# Designing a helical minibinder for a HicB-like antitoxin

How does a small protein cover a nonpolar patch surrounded by acids? Burying hydrocarbon is generally favorable, but a carboxylate stripped of water needs a polar partner in return. This site, on a HicB-like antitoxin domain-containing protein from Candidatus Curtissbacteria, presents both kinds of chemistry. All structures and binding effects described here are computed predictions, not measurements.

Target sequence: MKLPLTIKVFHEGTSKDAPWVSYNPELDVASCGPTEKKARENLKEAIDIVLSGAKEDGNLKELLRESGFELDEGKIKPPKVSVEEIVFPTI

Starting binder, 71 residues: SYFEMLLNFSERMLNVLEGEATEEEKEILKALREELDRLEEEDDESLVKEARKLARELIEMMQAYVKRKRQ

This is the structural model for those sequences.
Amino acid sequence: MKLPLTIKVFHEGTSKDAPWVSYNPELDVASCGPTEKKARENLKEAIDIVLSGAKEDGNLKELLRESGFELDEGKIKPPKVSVEEIVFPTI
Amino acid sequence: SYFEMLLNFSERMLNVLEGEATEEEKEILKALREELDRLEEEDDESLVKEARKLARELIEMMQAYVKRKRQ
């Protein structure tokens, strides 16, 4: 089953070994890595571990609902995500 | 295997966390490293539940690590 997930990735320059940070806001899971690609891969593995554990414990549906997913007749609908603009004083 | 993936994932997380651990985290990470070493030496896939528990602990520590770097 494929689950749509939001992934934020950014560079955090204070780390020597893993300056790329990845974050999934739906599940509140974070990871990092030496490259953007590795940070994404590490995050996806972390999420798989979290979801697989929740499924084995019988808590997967509760976890998904708490994370903002809608569960309707066997379908999983992710929360809406958008990137918007505001008027902002320049730095 | 899934057992091997859990151990490889846990080692990658430990490597990052140990490099920038707070004093409080160092004792916890030492215990988690010892658990990883034991699971790797046993190399017994029936211990997948223990390997998952280790990985879950490291996921929680990674979350805290990322949050404090942004504060």

The binder meets the target with its helices 1 and 3. Facing them are a target helix carrying E45, A46, I49 and V50, strands carrying F10, V21 and D28 to C32, and a loop spanning E12 to A18. Each step edits the baseline, meaning the best design so far, and is compared with it. Edits always refer to binder residues.

## 1. Positions 5 and 56

M5R + R56L likely leaves complex formation unaffected. In helix 1, M5 rests against the target's I49, whereas arginine only grazes the target's E45. In helix 3, leucine keeps R56's contact with target V50 and also reaches I49. A nonpolar contact lost at one position may be repaid at the other. The baseline stays.

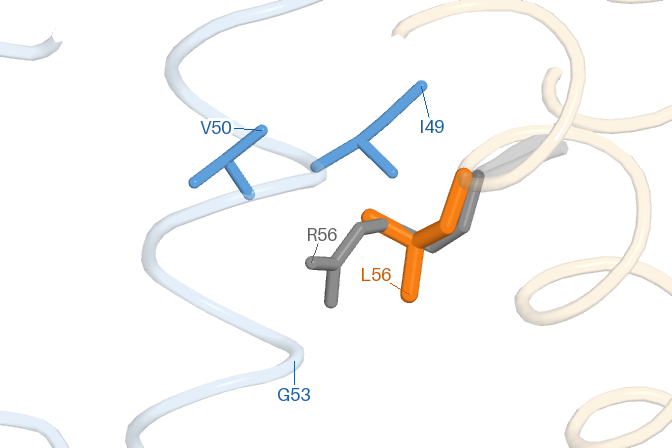
R56L beside target I49, V50 and G53, with the old side chain gray, the new one orange and target residues blue. Throughout, dashed lines are the polar contacts of just the one model drawn; a bond that most other predictions lack is treated as absent in the text.

## 2. Positions 9 and 52

With F9L + R52P, the binder is predicted to rank far below the baseline. F9 in helix 1 covers target E45, A46 and I49, and R52 in helix 3 forms a salt bridge with target E56. The variant has no reliable modelled placement, so its contacts cannot be read. Leucine offers less surface than phenylalanine, and proline removes a charge and tends to disrupt helices, so either could be responsible.

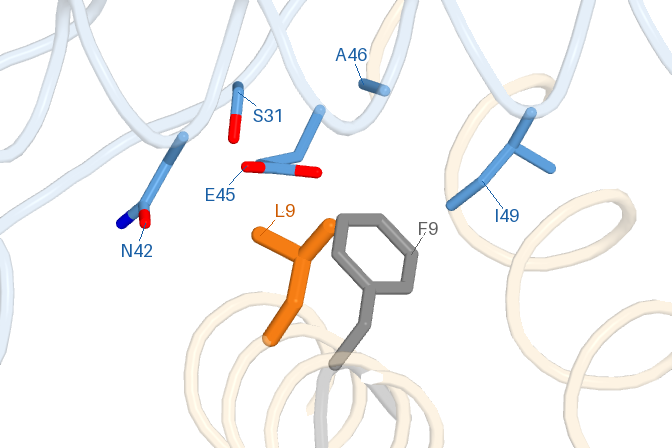
F9L with target N42, E45, A46 and I49.

## 3. Positions 9, 66 and 69

For predicted binding, F9K + V66T + K69Y is very harmful. Besides the F9 ring, it replaces two helix 3 residues: V66, which lies on target V21 and A30, and K69, which hydrogen-bonds to target T14. Again, the binder cannot be placed with confidence. Making two nonpolar contact residues polar is a plausible cause.

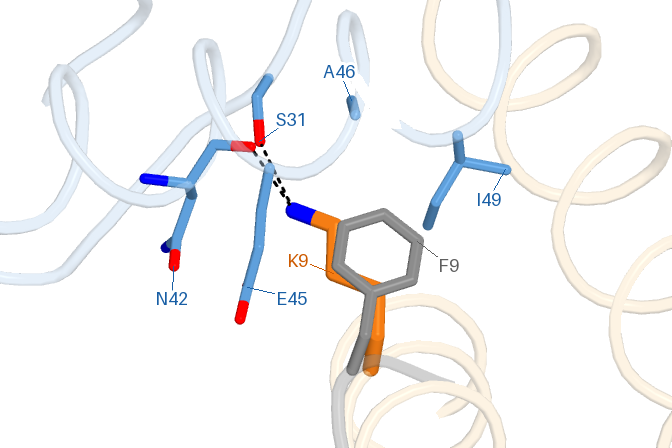
F9K with target N42, E45, A46 and I49.

## 4. Positions 5 and 67

Next is M5F + K67R, and predicted affinity improves. Where methionine meets only target I49, phenylalanine spans E45 as well. In helix 3, K67 has no lasting partner, but arginine forms a salt bridge with target D28, perhaps helped by its broad guanidinium group. The binder's R52 also settles against target G53. Either edit could supply the gain, and both enter the baseline.

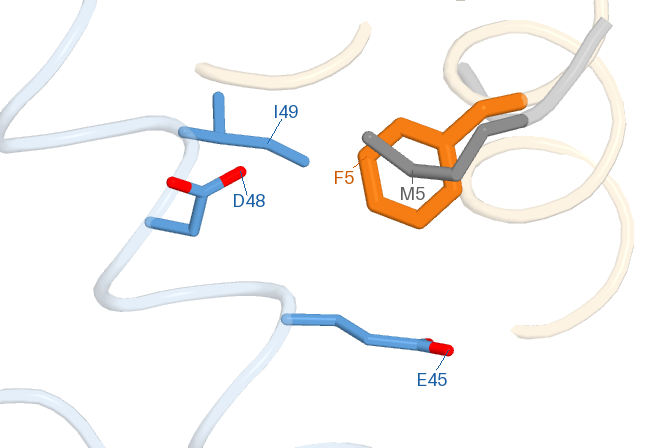
M5F with target E45, D48 and I49.

## 5. Positions 6 and 67

L6Y + R67K is expected to weaken binding. Tyrosine keeps the contact that L6 makes from helix 1 to target I49, but finds no new partner. Lysine merely brushes target D28, and the salt bridge disappears. This suggests that positive charge alone is insufficient at 67, although the bulkier tyrosine may share the blame. Neither edit is kept.

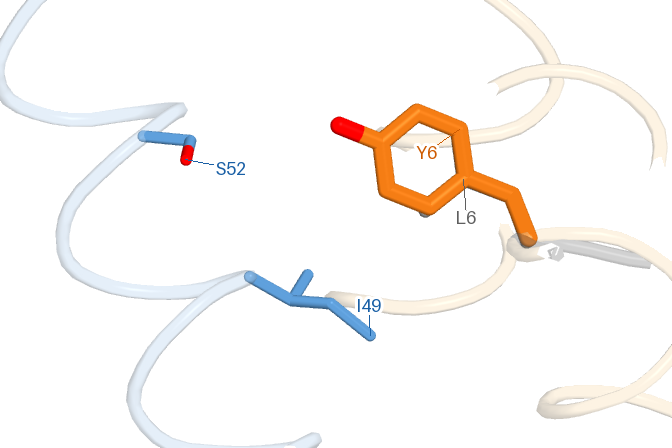
L6Y with target I49 and S52.

## 6. Positions 2 and 16

Y2R + V16I likely favors complex formation. At the start of helix 1, Y2 only skims target D48, I49 and S52, while arginine makes a salt bridge to D48 and a hydrogen bond to S52. Further along, V16 touches target A18, and the larger isoleucine reaches C32 too. The binder's Y65 also gains contact with target C32. Each edit seems suited to its surroundings, one polar and one nonpolar, and both are carried forward.

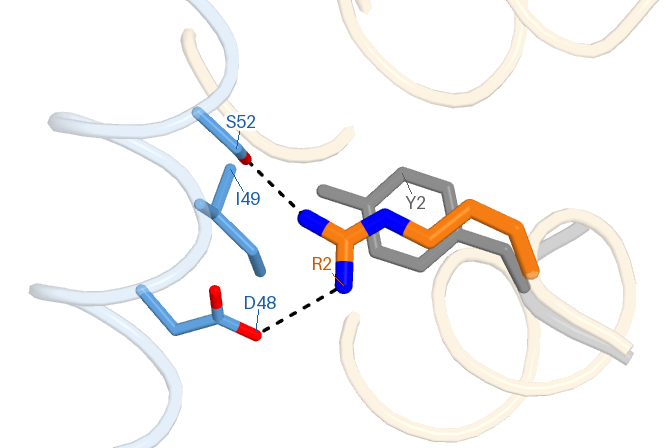
Y2R with target D48, I49 and S52.

## 7. Positions 6 and 62

With L6Y + M62S, the binder likely ranks below the baseline. Tyrosine again simply retains target I49. M62 in helix 3 lies across target S31 and C32, but the short serine hardly reaches the strand. The binder's I16 also loses target A18 and C32, and its E20 approaches the like-charged target D17. Shortening 62 may loosen this whole region, though L6Y has now appeared in two setbacks.

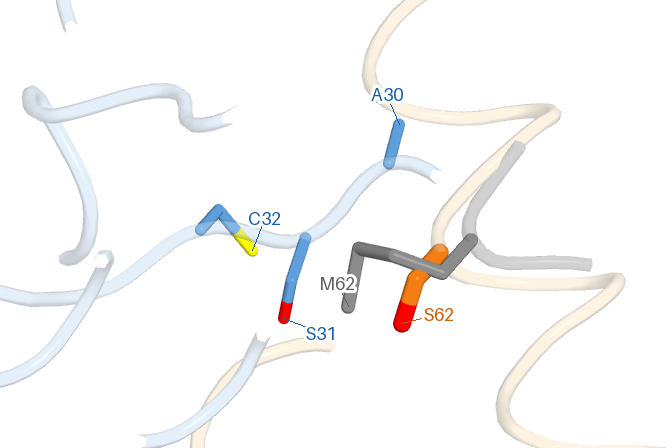
M62S with target A30, S31 and C32.

## 8. Positions 56 and 69

For predicted binding, R56Q + K69A is inconsequential. Glutamine gives up R56's contact with target V50 and only grazes I49 and G53. Alanine loses K69's contact with target E12 and its hydrogen bond to T14. Both original side chains therefore seem dispensable: a contact visible in a model need not contribute much. The baseline is unchanged.

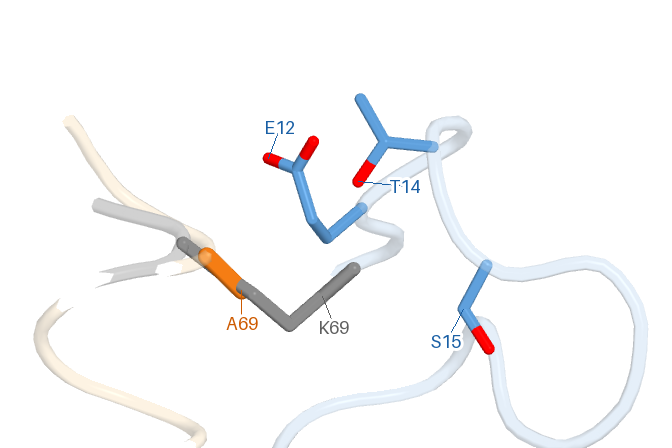
K69A with target E12, T14 and S15.

## 9. Positions 5, 52 and 69

Under F5K + R52Y + K69T, predicted affinity worsens. Lysine loses F5's hold on target E45 and I49. Tyrosine contacts target I49, S52 and G53 and hydrogen-bonds to S52, but forfeits R52's salt bridges with target E56 and D57. The binder's R2 and I16 lose contacts as well. Threonine, like alanine before it, hardly engages the target loop. Since that loss was tolerated in step 8, positions 5 and 52 are the likelier causes.

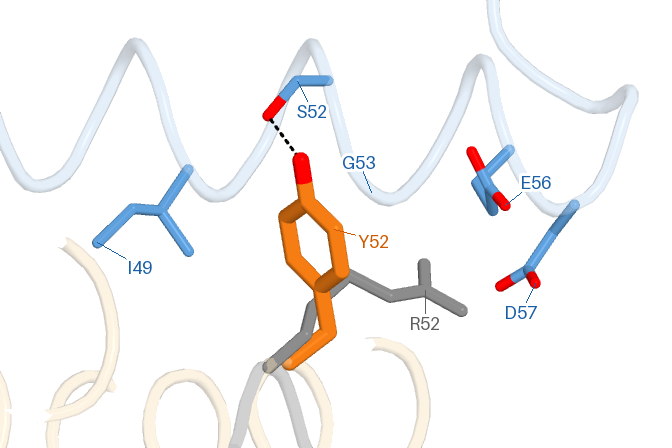
R52Y with target I49, S52, G53, E56 and D57.

## 10. Positions 62 and 69

M62Q + K69I is expected to reduce binding. Glutamine preserves methionine's contacts with target S31 and C32 and adds a hydrogen bond to S31. Isoleucine stays against target E12 and bonds to T14 through its backbone. These contacts do not readily explain the decline. One possibility is that the new hydrogen bond fails to repay the cost of burying an amide. The binder's E20 also moves near target D17.

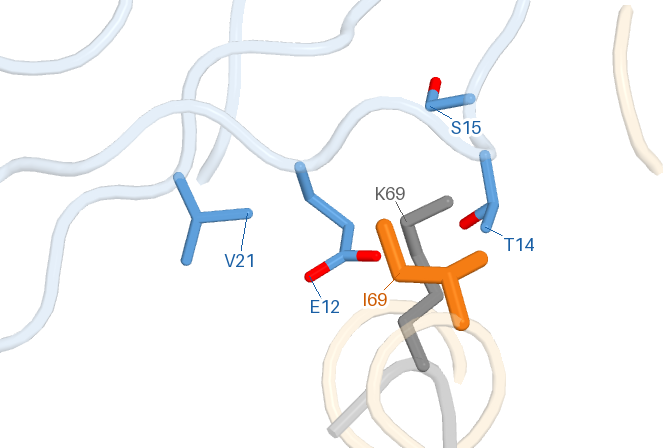
K69I with target E12, T14, S15 and V21.

## 11. Positions 5 and 9

F5Y + F9K likely disfavors complex formation strongly. Tyrosine keeps F5's contacts with target E45 and I49. Lysine gains a salt bridge to target E45 and a hydrogen bond to the N42 backbone, but loses F9's contact with A46. Meanwhile, the binder's R12 and M13 both let go of target N42. The new polar bonds appear to be poor compensation for a ring over a nonpolar patch.

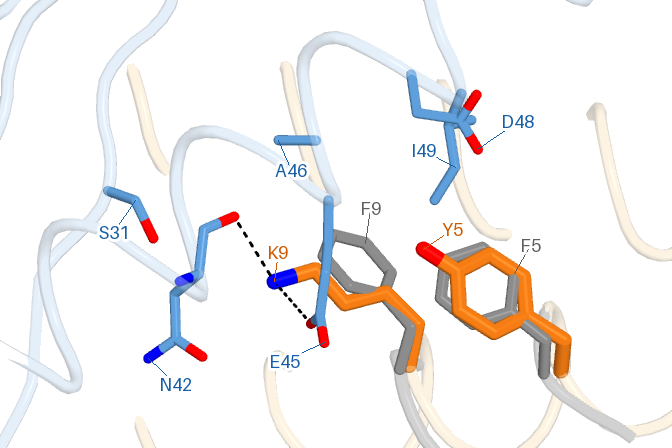
F9K and F5Y with target N42, E45, A46, D48 and I49.

## 12. Positions 5 and 70

With F5I + R70W, the binder is predicted to fall far below the baseline. Isoleucine fails to maintain the ring's contacts with target E45 and I49. At the end of helix 3, R70 lies against target F10, close to the positive K8. Tryptophan removes that charge pairing and spreads over target F10, V21 and Y23. The loss at 5 may outweigh this apparent gain, but the contacts leave the size of the drop unexplained.

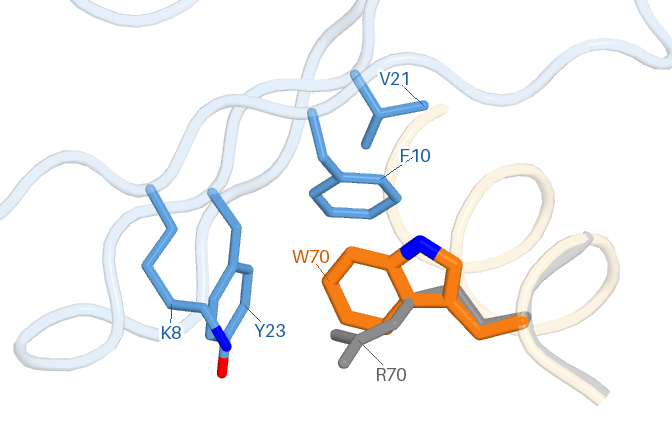
R70W with target K8, F10, V21 and Y23.

## 13. Positions 5 and 66

For predicted binding, F5L + V66T is harmful. Leucine, like isoleucine, makes no persistent contact in place of F5, so hydrophobicity alone seems insufficient there. Threonine is shaped like valine and retains target V21 and A30, but brings a hydroxyl to a nonpolar surface. Both edits may carry a cost.

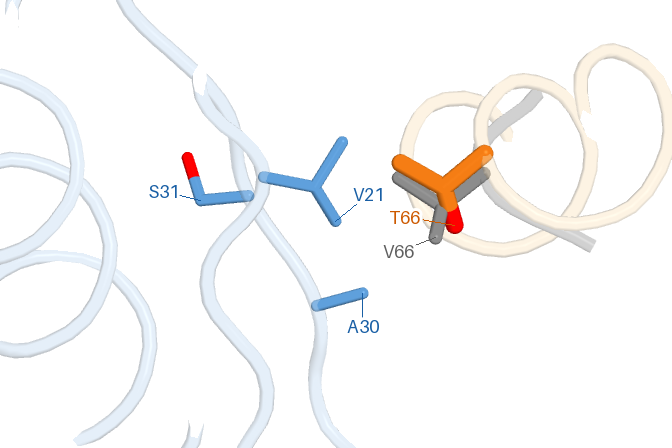
V66T with target V21, A30 and S31.

## 14. Positions 66 and 70

With V66A + R70K, predicted affinity declines. Alanine only brushes target V21 and A30, which valine covers, and lysine loses R70's contact with target F10. The binder's I16 also slips off target C32. Both replacements are smaller and probably leave the strands less well covered. The baseline remains the design from step 6.

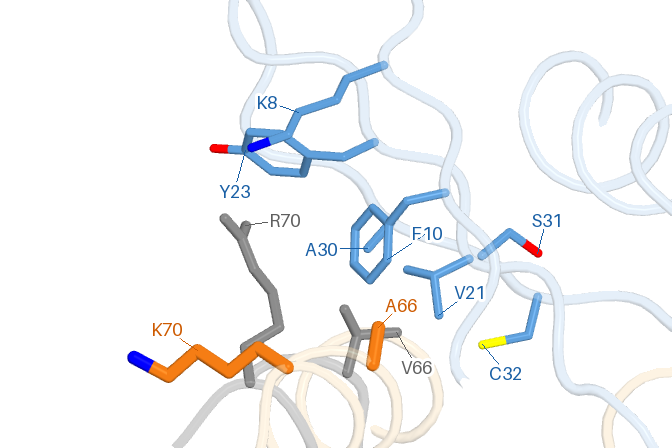
V66A and R70K with target F10, V21, A30 and C32.

## 15. Positions 56, 63 and 69

R56E + Q63T + K69I is expected to improve binding. Q63 in helix 3 hydrogen-bonds to the backbone of target D28; threonine instead bonds to the backbone of A30 and nestles against that residue. Glutamate at binder position 56 gives up target V50, and isoleucine keeps target E12 without the bond to T14.

Threonine's combination of hydroxyl and methyl is an appealing explanation, though no variant isolates it. The presence of K69I here also points toward M62Q as the liability in step 10. All three edits join the baseline.

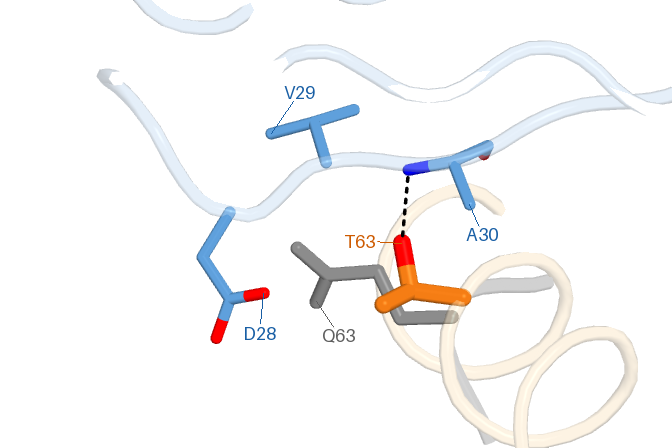
Q63T with target D28, V29 and A30.

## 16. Positions 9, 13 and 52

F9Y + M13F + R52E likely works strongly against complex formation. Tyrosine retains F9's contacts with target E45, A46 and I49, and phenylalanine retains M13's contact from helix 1 to target N42. Glutamate keeps target G53, but replaces R52's salt bridges to target E56 and D57 with a negative charge beside E56. The binder's K49 picks up target D57 instead. Repulsion is the most visible problem, although the added hydroxyl or bulk could also matter.

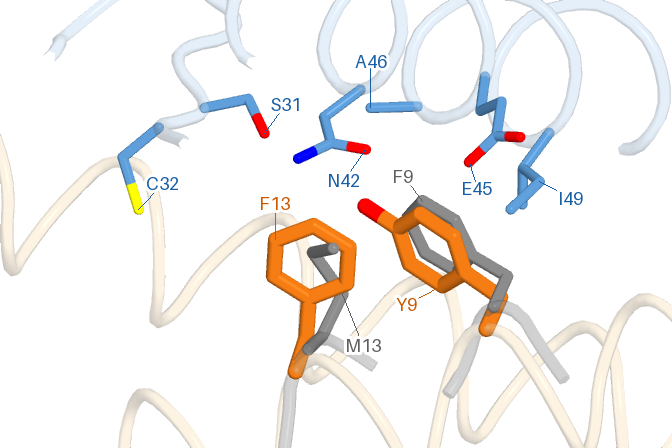
F9Y and M13F with target N42, E45, A46 and I49.

## 17. Positions 5 and 59

With F5Y + I59V, the binder likely ranks alongside the baseline. Tyrosine trades F5's contacts with target E45 and I49 for a hydrogen bond to D48. In helix 3, I59 touches target A46, I49 and V50, while valine keeps only A46. New contacts from the binder's Y65 to target S15, and from its V66 to target S31, may compensate. Tolerance of F5Y here makes F9K the main suspect in step 11. The baseline stays.

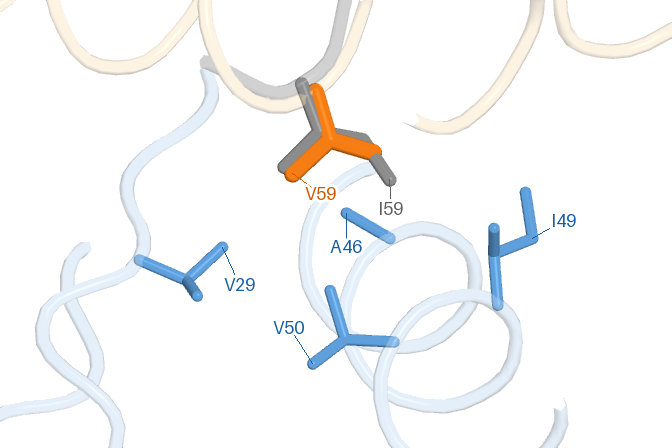
I59V with target V29, A46, I49 and V50.

## What this target wants from a binder

The best design comes from step 15 and carries Y2R + M5F + V16I + R56E + Q63T + K67R + K69I. It is predicted to bind far better than the start, with a confidently modelled interface.

Final sequence: SRFEFLLNFSERMLNILEGEATEEEKEILKALREELDRLEEEDDESLVKEARKLAEELIEMMTAYVRRIRQ

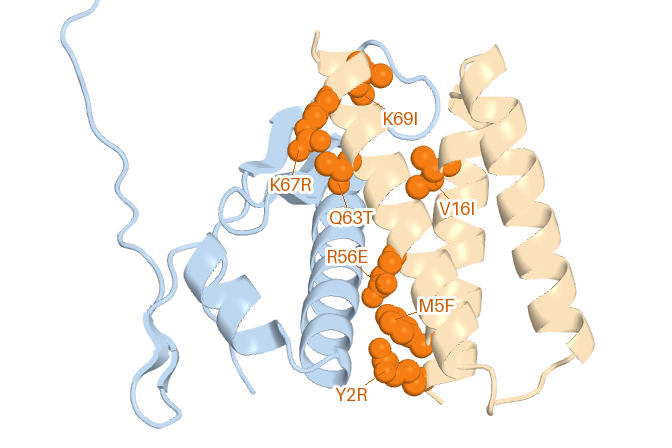
The final complex, with the target pale blue, the binder pale orange and side chains that differ from the start as orange spheres.

The predictions favor a nonpolar center, with binder F5, L6, F9, A55 and I59 gathered around target I49. Every variant that replaces F9 fares far worse, though each includes other edits. Position 5 does best with an aromatic ring, while 59 appears to accept valine.

Along the target's strands and loop, the favored binder residues are I16, M62 and V66 for nonpolar cover, T63 for a backbone hydrogen bond, and R70 against target F10. Binder positions 56 and 69 are comparatively permissive.

At the acidic rim, the predictions favor arginine. Binder R12 pairs with target E45, R52 with target E56 and D57, R67 with target D28, and R70 with target E12. Binder R2 pairs with target E56 in the final model, having earlier reached D48.

The predictions argue against lysine at 9, leucine or isoleucine at 5, tyrosine at 6, small or polar residues at 62 and 66, and giving up arginine at 52, 67 or 70. Because the edits come in combination, each of these preferences remains an inference.